The target is enamine deaminase RidA.

Target sequence: MTVQHFTPDGMLQPTPYHHVAVGTGAKHVHVSGQIARRADGTPVAPGDLSGQVAQALRNTSVGLTGAGASFADVLRLTFYVTRWSPEKIGDFMAGVESVADEIGLRLPMPPASLIGVDHLFEPDVLVEVEATALLDG

Starting antibody Fv, with heavy (HC) and light (LC) chains each numbered sequentially: VH: QVQLVQSGAEVKKPGSSVKVSCKASGYTFTKYLTHWVRQAPGQGLEWMGEIDLEEGSIDYNQRFKGRVTITADESTSTAYMELSSLRSEDTAVYYCARSKDLFGGEFDIWGQGTLVTVSS VL: DIVMTQTPLSLSVTPGQPASISCRSSQSVLQAWGYYSLHWYLQKPGQSPQLLIYERSRRASGVPDRFSGSGSGTDFTLKISRVEAEDVGVYYCMQGSNNQYTFGQGTKLEIK

Folding the sequences together gives this model.
């Protein structure tokens, strides 16, 4: 109701995300970039892109839930992946798929970007996830 | 156990219709697309169409558009494919298959197939 | 429509020897974020098709590591490093761009 996810005719398909989100509402939710760290700072899944994607999305879910939102309310996801190359897509998507049901993330995802970077804040961090969502208010 | 179980074999006359059912079990039916694929005797595989219950959309192979109707009953976790105006060349085994469609057609579970024979 | 062309259409292989099947698409099947909408199925005699390889090179659950997929652009290859008797059947490549799905003609693999 608040946010609708869809892919208009004429846009590239299939994609692991919908191309468009349209929302109406007064409350903007922003979740800071999440990485594969537990609340106590303990690293999760060193060297394991799939495991880090799953944990970063779990952490994103905690942020959304704390604001009274869920992935159904998300307007946009942005993934930053260190030294991205096309052969990493399988491991990346395995991470997404492994956690999706647990955190209520429908596939295809809300509109998303995947951006390759040289380096993230910590040397062991392979992925960082940002989310924006919208609530009625 | 994840599985797709199809209705039994059918013998039909030319010009009639057939409706094949595909019952899903062991998974959340609405979270996967259901596809229909046919295989004429001694021939390859031909995609007929798909239904996406989550999005509420249906897509058909243009070769069958106008003759094929795909539906589903969410309460019974059952998909249906109806092919009308049957011809002898429609004699085939008809399969249903599921996919998350994340990679565009990774059909990981298939039904056992339903033989439809169109006899003159 | 994207046409998928397989070669050879028939292959006879001595057990223990490698096998290679080619699949060519009439246009690119490359999708967002660098993956290919290109999959391989095996249909054993008297059975439904089963997913063997998806997204060009990823093995489906339970598929032995002697099966591998590769390729880029419009040219893709399924390889079996050591053919076994249970590998007999018809192999199909398939693409799924733009919510339309087309199979190759099939490659029949026999043991001999």
């Amino acid at each position: 109701m608040t946010v609708q996810h869809f892919t208009p005719d004429g846009m590239l398909q299939p994609t692991p995300y919908h191309h468009v989100a349209v929302g109406t509402g007064a409350k903007h939710v922003h979740v800071s970039g999440q990485i594969a760290r537990r609340a106590d700072g303990t690293p999760v899944a060193p060297g394991d892109l799939s495991g880090q994607v799953a944990q970063a999305l779990r952490n994103t879910s905690v942020g959304l839930t704390g604001a009274g939102a869920s992935f159904a309310d998300v307007l946009r996801l942005t993934f930053y992946v260190t030294r991205w190359s096309p052969e990493k897509i399988g491991d990346f998507m395995a991470g997404v798929e492994s956690v999706a049901d647990e955190i209520g993330l429908r596939l295809p995802m809300p509109p998303a970007s995947l951006i390759g970077v040289d380096h993230l804040f910590e040397p062991d961090v392979l992925v960082e996830v940002e989310a924006t969502a919208l609530l009625d208010g | 156990q994840v599985q797709l179980v199809q209705s039994g074999a059918e013998v039909k006359k030319p010009g009639s219709s057939v409706k094949v059912s595909c019952k899903a079990s062991g998974y959340t039916f609405t979270k996967y697309l259901t596809h229909w694929v046919r295989q004429a005797p001694g021939q390859g595989l031909e995609w007929m169409g798909e239904i996406d219950l989550e999005e509420g959309s249906i897509d058909y192979n243009q070769r069958f558009k106008g003759r094929v109707t795909i539906t589903a009953d969410e309460s019974t976790s059952t998909a249906y494919m109806e092919l009308s105006s049957l011809r002898s060349e429609d004699t085939a085994v008809y399969y249903c298959a599921r996919s998350k469609d994340l990679f565009g057609g990774e059909f990981d579970i298939w039904g056992q197939g339903t033989l439809v024979t169109v006899s003159s | 429509d994207i046409v998928m062309t397989q070669t050879p259409l028939s292959l006879s292989v001595t057990p223990g020897q490698p096998a290679s099947i080619s699949c060519r698409s009439s246009q690119s099947v490359l999708q967002a974020w660098g993956y290919y909408s290109l999959h391989w199925y095996l249909q054993k005699p008297g059975q439904s098709p089963q997913l063997l390889i998806y997204e060009r090179s990823r093995r489906a659950s339970g598929v032995p590591d002697r099966f591998s997929g590769s390729g880029s652009g419009t040219d893709f290859t399924l390889k079996i490093s050591r053919v076994e008797a249970e590998d007999v059947g018809v192999y199909y490549c398939m693409q799924g761009s733009n919510n339309q799905y087309t199979f190759g003609q099939g490659t029949k693999l026999e043991i001999k």

All structures and binding effects here are computed; none is measured.

The first mutant, LC G96→Y in CDR-L3, is a weaker predicted binder than the starting design. A large ring replaces a flexible glycine, but neither design has a reliable placement on the target, so contacts cannot explain the loss.

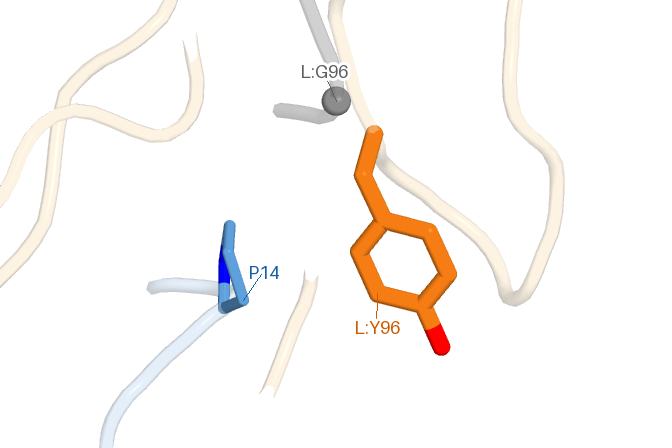
LC G96→Y beside target P14, with the old side chain gray, the new one orange and target residues blue. In every panel, a dashed line is a polar contact in that particular model; the text counts only contacts that most of the models share.

Mutant LC R58→K + LC G96→W is predicted to be affinity-lowering. It keeps the positive charge in CDR-L2 and again puts a ring at LC 96. Bulk there may be unwelcome, though the binding mode is uncertain and the edits are not separated.

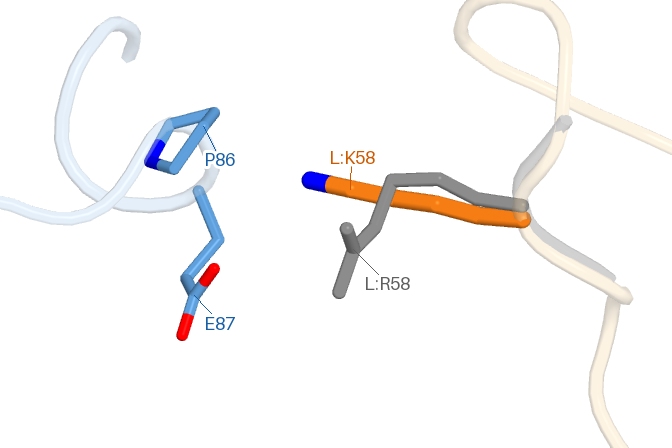
LC R58→K near target P86 and E87, with the old binder laid onto the new pose.

Once HC E55→N + LC W33→V + LC N99→Q is in the sequence, affinity is expected to be lower. CDR-H2 loses a charge, CDR-L1 loses a broad aromatic surface, and a CDR-L3 amide lengthens. Without a trustworthy pose, we cannot say which matters.

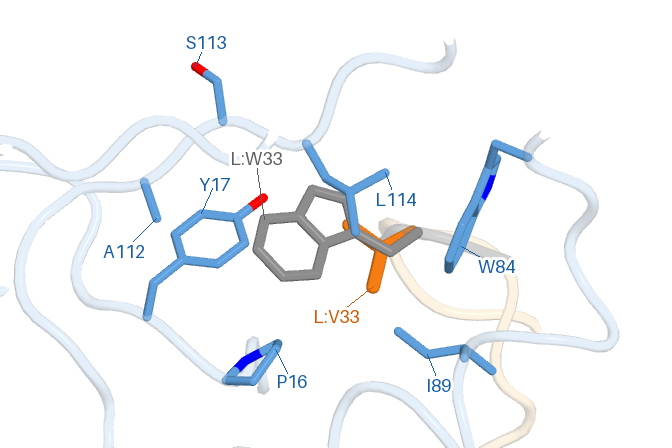
LC W33→V among target P16, Y17, W84, I89 and L114.

As a variant of the starting design, LC R58→N binds about equally well in prediction. The pose stays unresolved, but this CDR-L2 charge seems dispensable here. The edit is not kept.

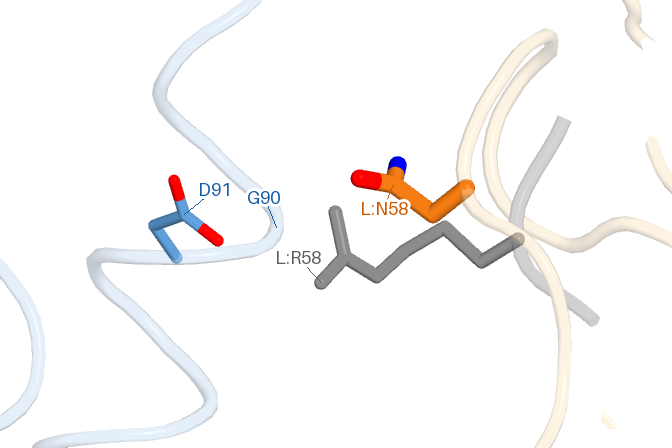
LC R58→N near target G90 and D91.

Mutant LC Y35→R + LC N99→K is computed to lower affinity. Two neutral side chains, in CDR-L1 and CDR-L3, become long and positive. There are no dependable contacts to show whether charge or shape is responsible.

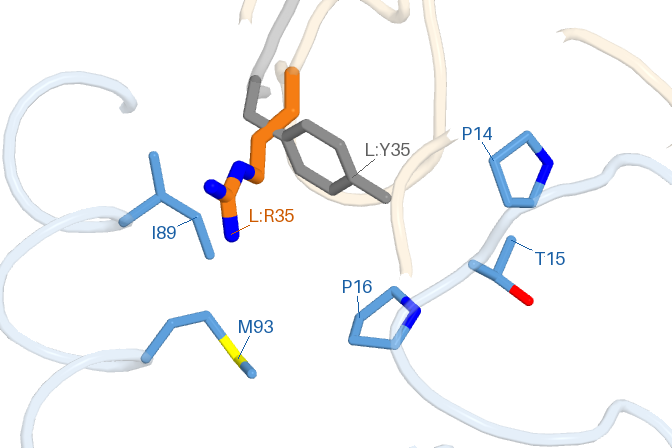
LC Y35→R with target P14, T15, P16, I89 and M93.

With LC W33→P + LC Y35→F + LC N99→S in place, predicted affinity falls. Proline removes the indole and constrains the backbone, phenylalanine drops a hydroxyl, and serine shortens a polar side chain. Both mutants lacking LC W33 fare worse, which hints at a role for it, but both carry other edits and neither docks convincingly.

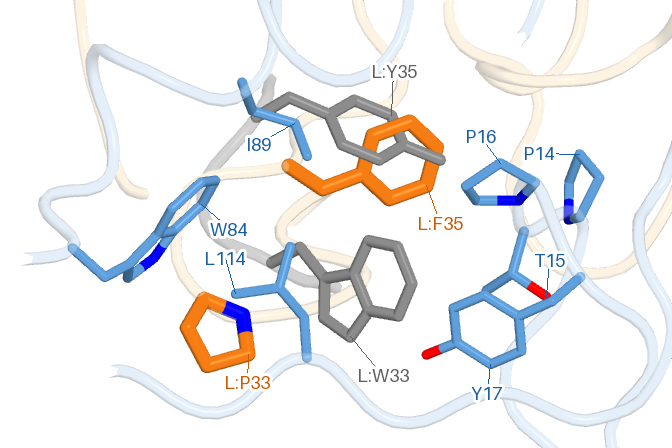
LC W33→P + LC Y35→F near target P16, Y17, W84 and I89.

HC F103→I, in CDR-H3, makes a weaker modelled binder. Both side chains are hydrophobic, so the ring's size or flatness may matter, although the placement is too uncertain to confirm this.

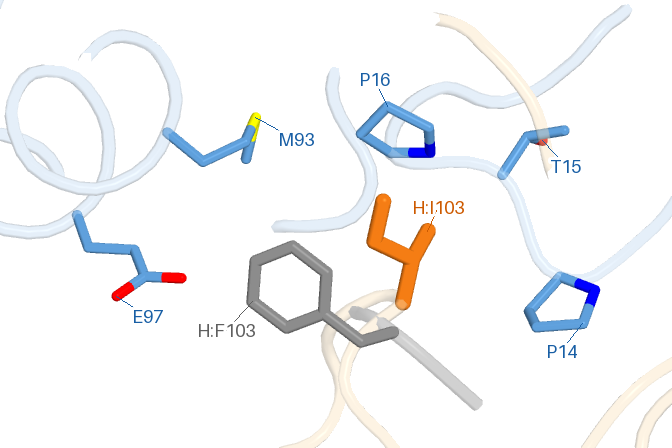
HC F103→I with target P14, T15, P16, M93 and E97.

Mutant LC Q31→L + LC R58→K + LC S97→L is predicted to roughly preserve affinity. A credible pose now appears: LC L31 rests against target P14 and LC L97 against target L12, while LC K58 finds no lasting partner. These nonpolar pairings bring no clear net gain, so the start remains the best design so far.

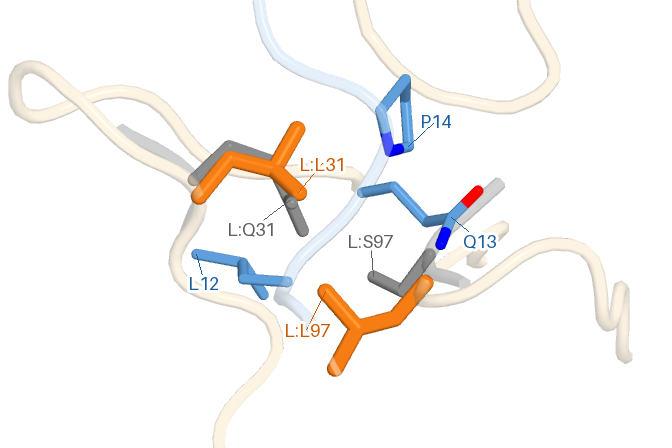
LC Q31→L + LC S97→L beside target L12, Q13 and P14.

Once HC E54→K is in CDR-H2, expected affinity is higher. Where the start has no settled pose, this mutant places its lysine at the edge of target loop residues R106, L107 and P108. Such faint contact, next to another positive charge, does not explain the gain. This becomes the best design so far.

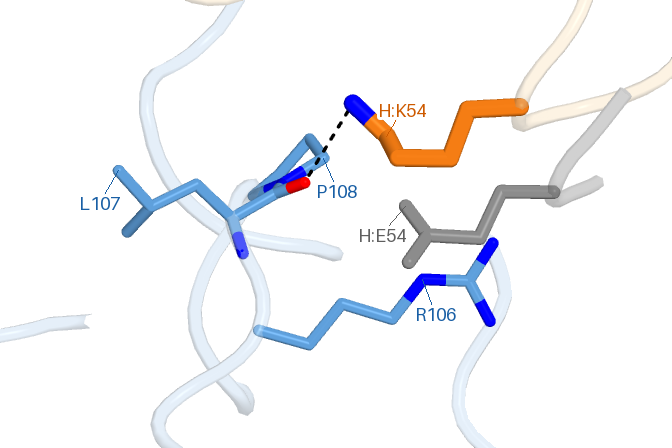
HC E54→K near target R106, L107 and P108.

Built on that design, HC L102→Y + LC S97→I is a stronger predicted binder, and both edits carry forward. In CDR-H3, HC L102 already lies against target P16, E97 and L107. Tyrosine keeps these partners, adds target M93 and P108, hydrogen-bonds to E97 and pairs backbone to backbone with T15. A ring tipped with a hydroxyl suits a nonpolar patch bordered by an acid.

LC 97 only grazes target Q13 before and after, while LC Q31 gains a hydrogen bond to the backbone of target P14. The contacts point toward the tyrosine, but neither edit is tested alone.

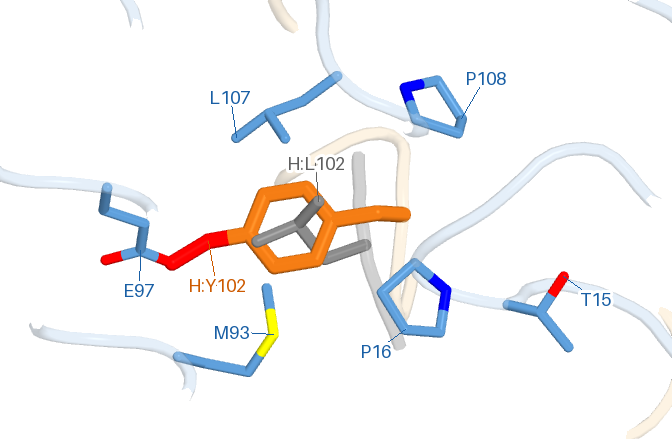
HC L102→Y among target T15, P16, M93, E97, L107 and P108.

Mutant HC D101→H + HC F103→Y + HC G104→A is modelled as affinity-lowering. HC F103 sits against target P16, I89 and M93, whereas the tyrosine merely brushes P14, M93 and E97. HC 101 shifts its light contact from target L107 and P108 to P14, and HC A104 meets that proline more closely than glycine does. HC Y102 loses its backbone bond to target T15, and LC A32 loses its packing there. The reshaped CDR-H3 seems to fit less well, and the mutant is dropped.

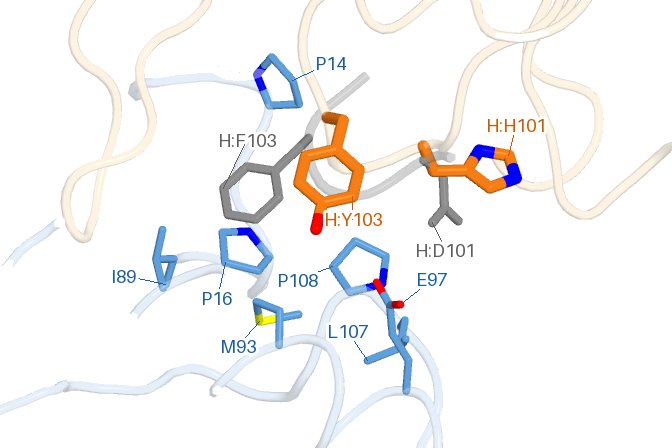
HC F103→Y + HC D101→H near target P14, P16, I89, M93, L107 and P108.

With HC D101→H + HC G104→A + LC Q31→L in the sequence, predicted affinity rises, giving a new best design so far. LC 31 trades a hydrogen bond to the backbone of target P14 for nonpolar packing against target L12. HC 101 and HC 104 remain marginal contacts. LC N98 and LC N99 gain hydrogen bonds to target Q13, and HC F103 reaches target T15. In exchange, HC Y102 loses its backbone bond to target T15 and LC R58 leaves target G90.

The two HC edits also occur in the preceding mutant. The difference therefore lies in keeping HC F103, adding LC L31, or both.

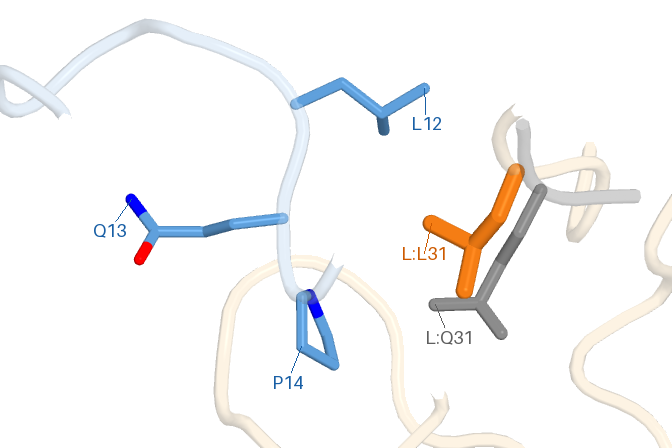
LC Q31→L beside target L12, Q13 and P14.

LC Y36→I gives an about equally effective binder in prediction and is not retained. Neither side chain at this CDR-L1 position holds on to the target. Elsewhere, LC R56 gains a salt bridge to target E87 and LC W33 loses contact with target I89, changes that may offset each other.

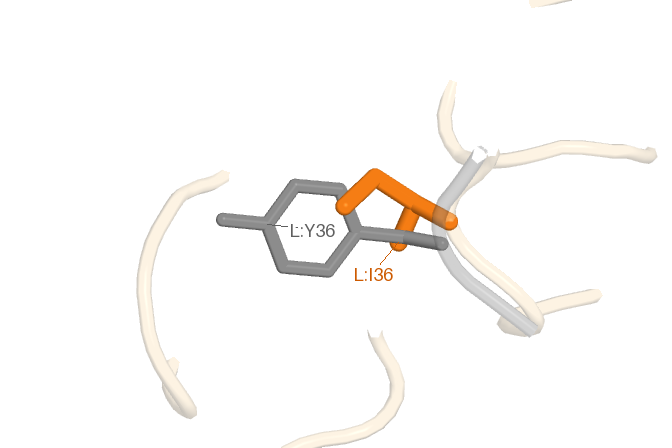
LC Y36→I, with no target residue close enough to draw.

Mutant HC F107→L is computed to be roughly affinity-preserving. This CDR-H3 position makes no consistent target contact with either side chain, which may explain its tolerance, although HC F103 loses its packing against target T15. The best design so far keeps phenylalanine.

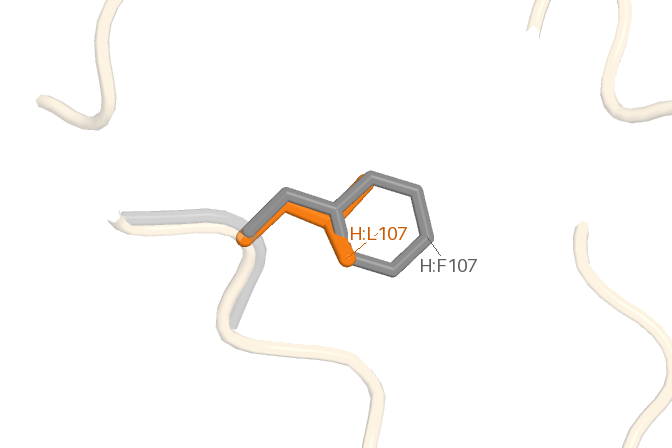
HC F107→L, with no target residue within drawing distance.

Once HC K54→Q is in the sequence, modelled affinity is higher, and the edit is kept. Lysine holds a positive charge close to target R106. Glutamine lies against that arginine, bonds to it through its own backbone, and hydrogen-bonds to the backbone of target L107. Relief of repulsion and these contacts plausibly outweigh LC W33 losing touch with target S113. Charge cannot be the whole story, since the original glutamate fares worse than lysine.

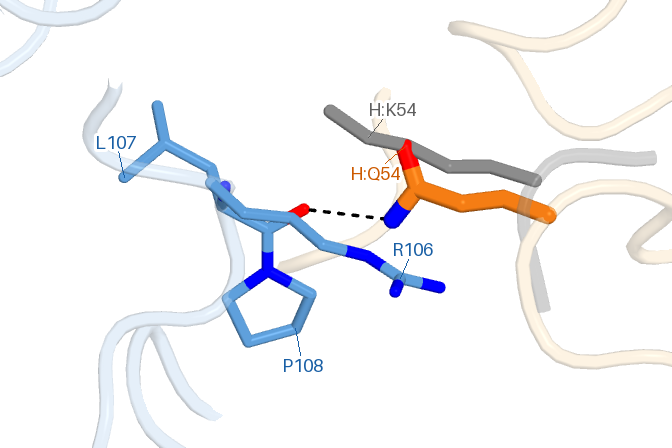
HC K54→Q beside target R106, L107 and P108.

As a variant of the best design so far, HC Q54→K + HC G56→D + HC F103→Y is a far weaker predicted binder. Lysine keeps the packing on target R106 and the bond to L107, but brings back the like charge, and HC E55 loses its salt bridge to target R106. HC 56 has no stable contact as glycine or aspartate. HC Y103 retains target T15 and P16 but exchanges I89 for M93.

LC N98 loses a hydrogen bond to target Q13, and LC N99 its packing there. New contacts from LC W33 to target F79 and S113, and from LC R58 to target G90, evidently do not compensate. The lysine probably contributes, given the preceding single edit, but the large drop cannot be divided among the three.

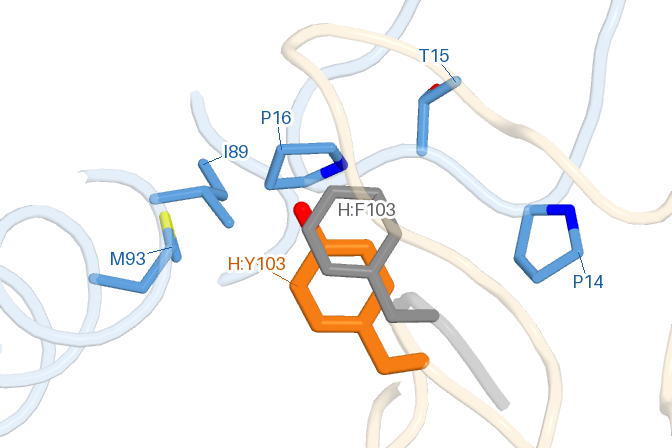
HC F103→Y with target P14, T15, P16, I89 and M93.

The best design overall carries HC E54→Q + HC D101→H + HC L102→Y + HC G104→A + LC Q31→L + LC S97→I. It is predicted to bind far better than the start, with a confidently modelled interface.

Final sequence: VH: QVQLVQSGAEVKKPGSSVKVSCKASGYTFTKYLTHWVRQAPGQGLEWMGEIDLQEGSIDYNQRFKGRVTITADESTSTAYMELSSLRSEDTAVYYCARSKHYFAGEFDIWGQGTLVTVSS VL: DIVMTQTPLSLSVTPGQPASISCRSSQSVLLAWGYYSLHWYLQKPGQSPQLLIYERSRRASGVPDRFSGSGSGTDFTLKISRVEAEDVGVYYCMQGINNQYTFGQGTKLEIK

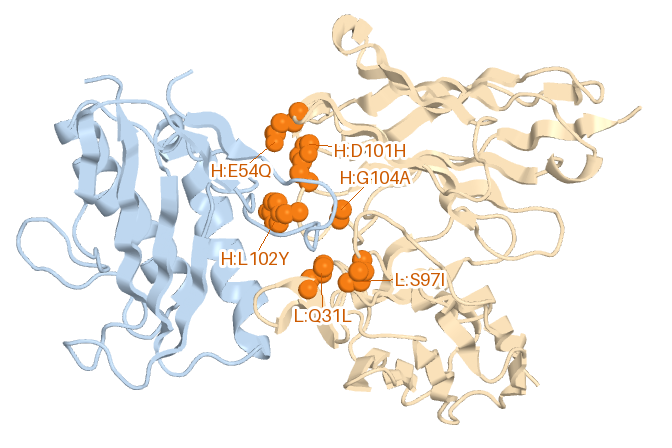
The whole final complex, with the target pale blue, the binder pale orange and side chains that differ from the start as orange spheres.

Against this target, the predictions favor an aromatic core. LC W33 covers target P16, Y17, I89, F92, M109, A112 and L114. HC F103 meets target T15, P16 and I89, while HC Y102 spans target P16, M93 and L107 and hydrogen-bonds to E97. Beside them, nonpolar LC L31 and LC A32 cover target L12, P14, T15 and Y17.

Around that core, they favor matched polar groups: neutral HC Q54 at target R106 and L107, acidic HC E55 at target R106 and H18, basic HC K31 and HC K100 at target D101 and E97 respectively, and LC N98 and LC N99 hydrogen-bonding to target Q13. Several of these preferences rest on modelled contacts alone.

The predictions disfavor lysine or glutamate at HC 54, large rings at LC 96, and isoleucine at HC 103. Tyrosine at HC 103 and replacements of LC W33, LC Y35 or LC N99 also look best avoided, though that evidence comes only from combined edits.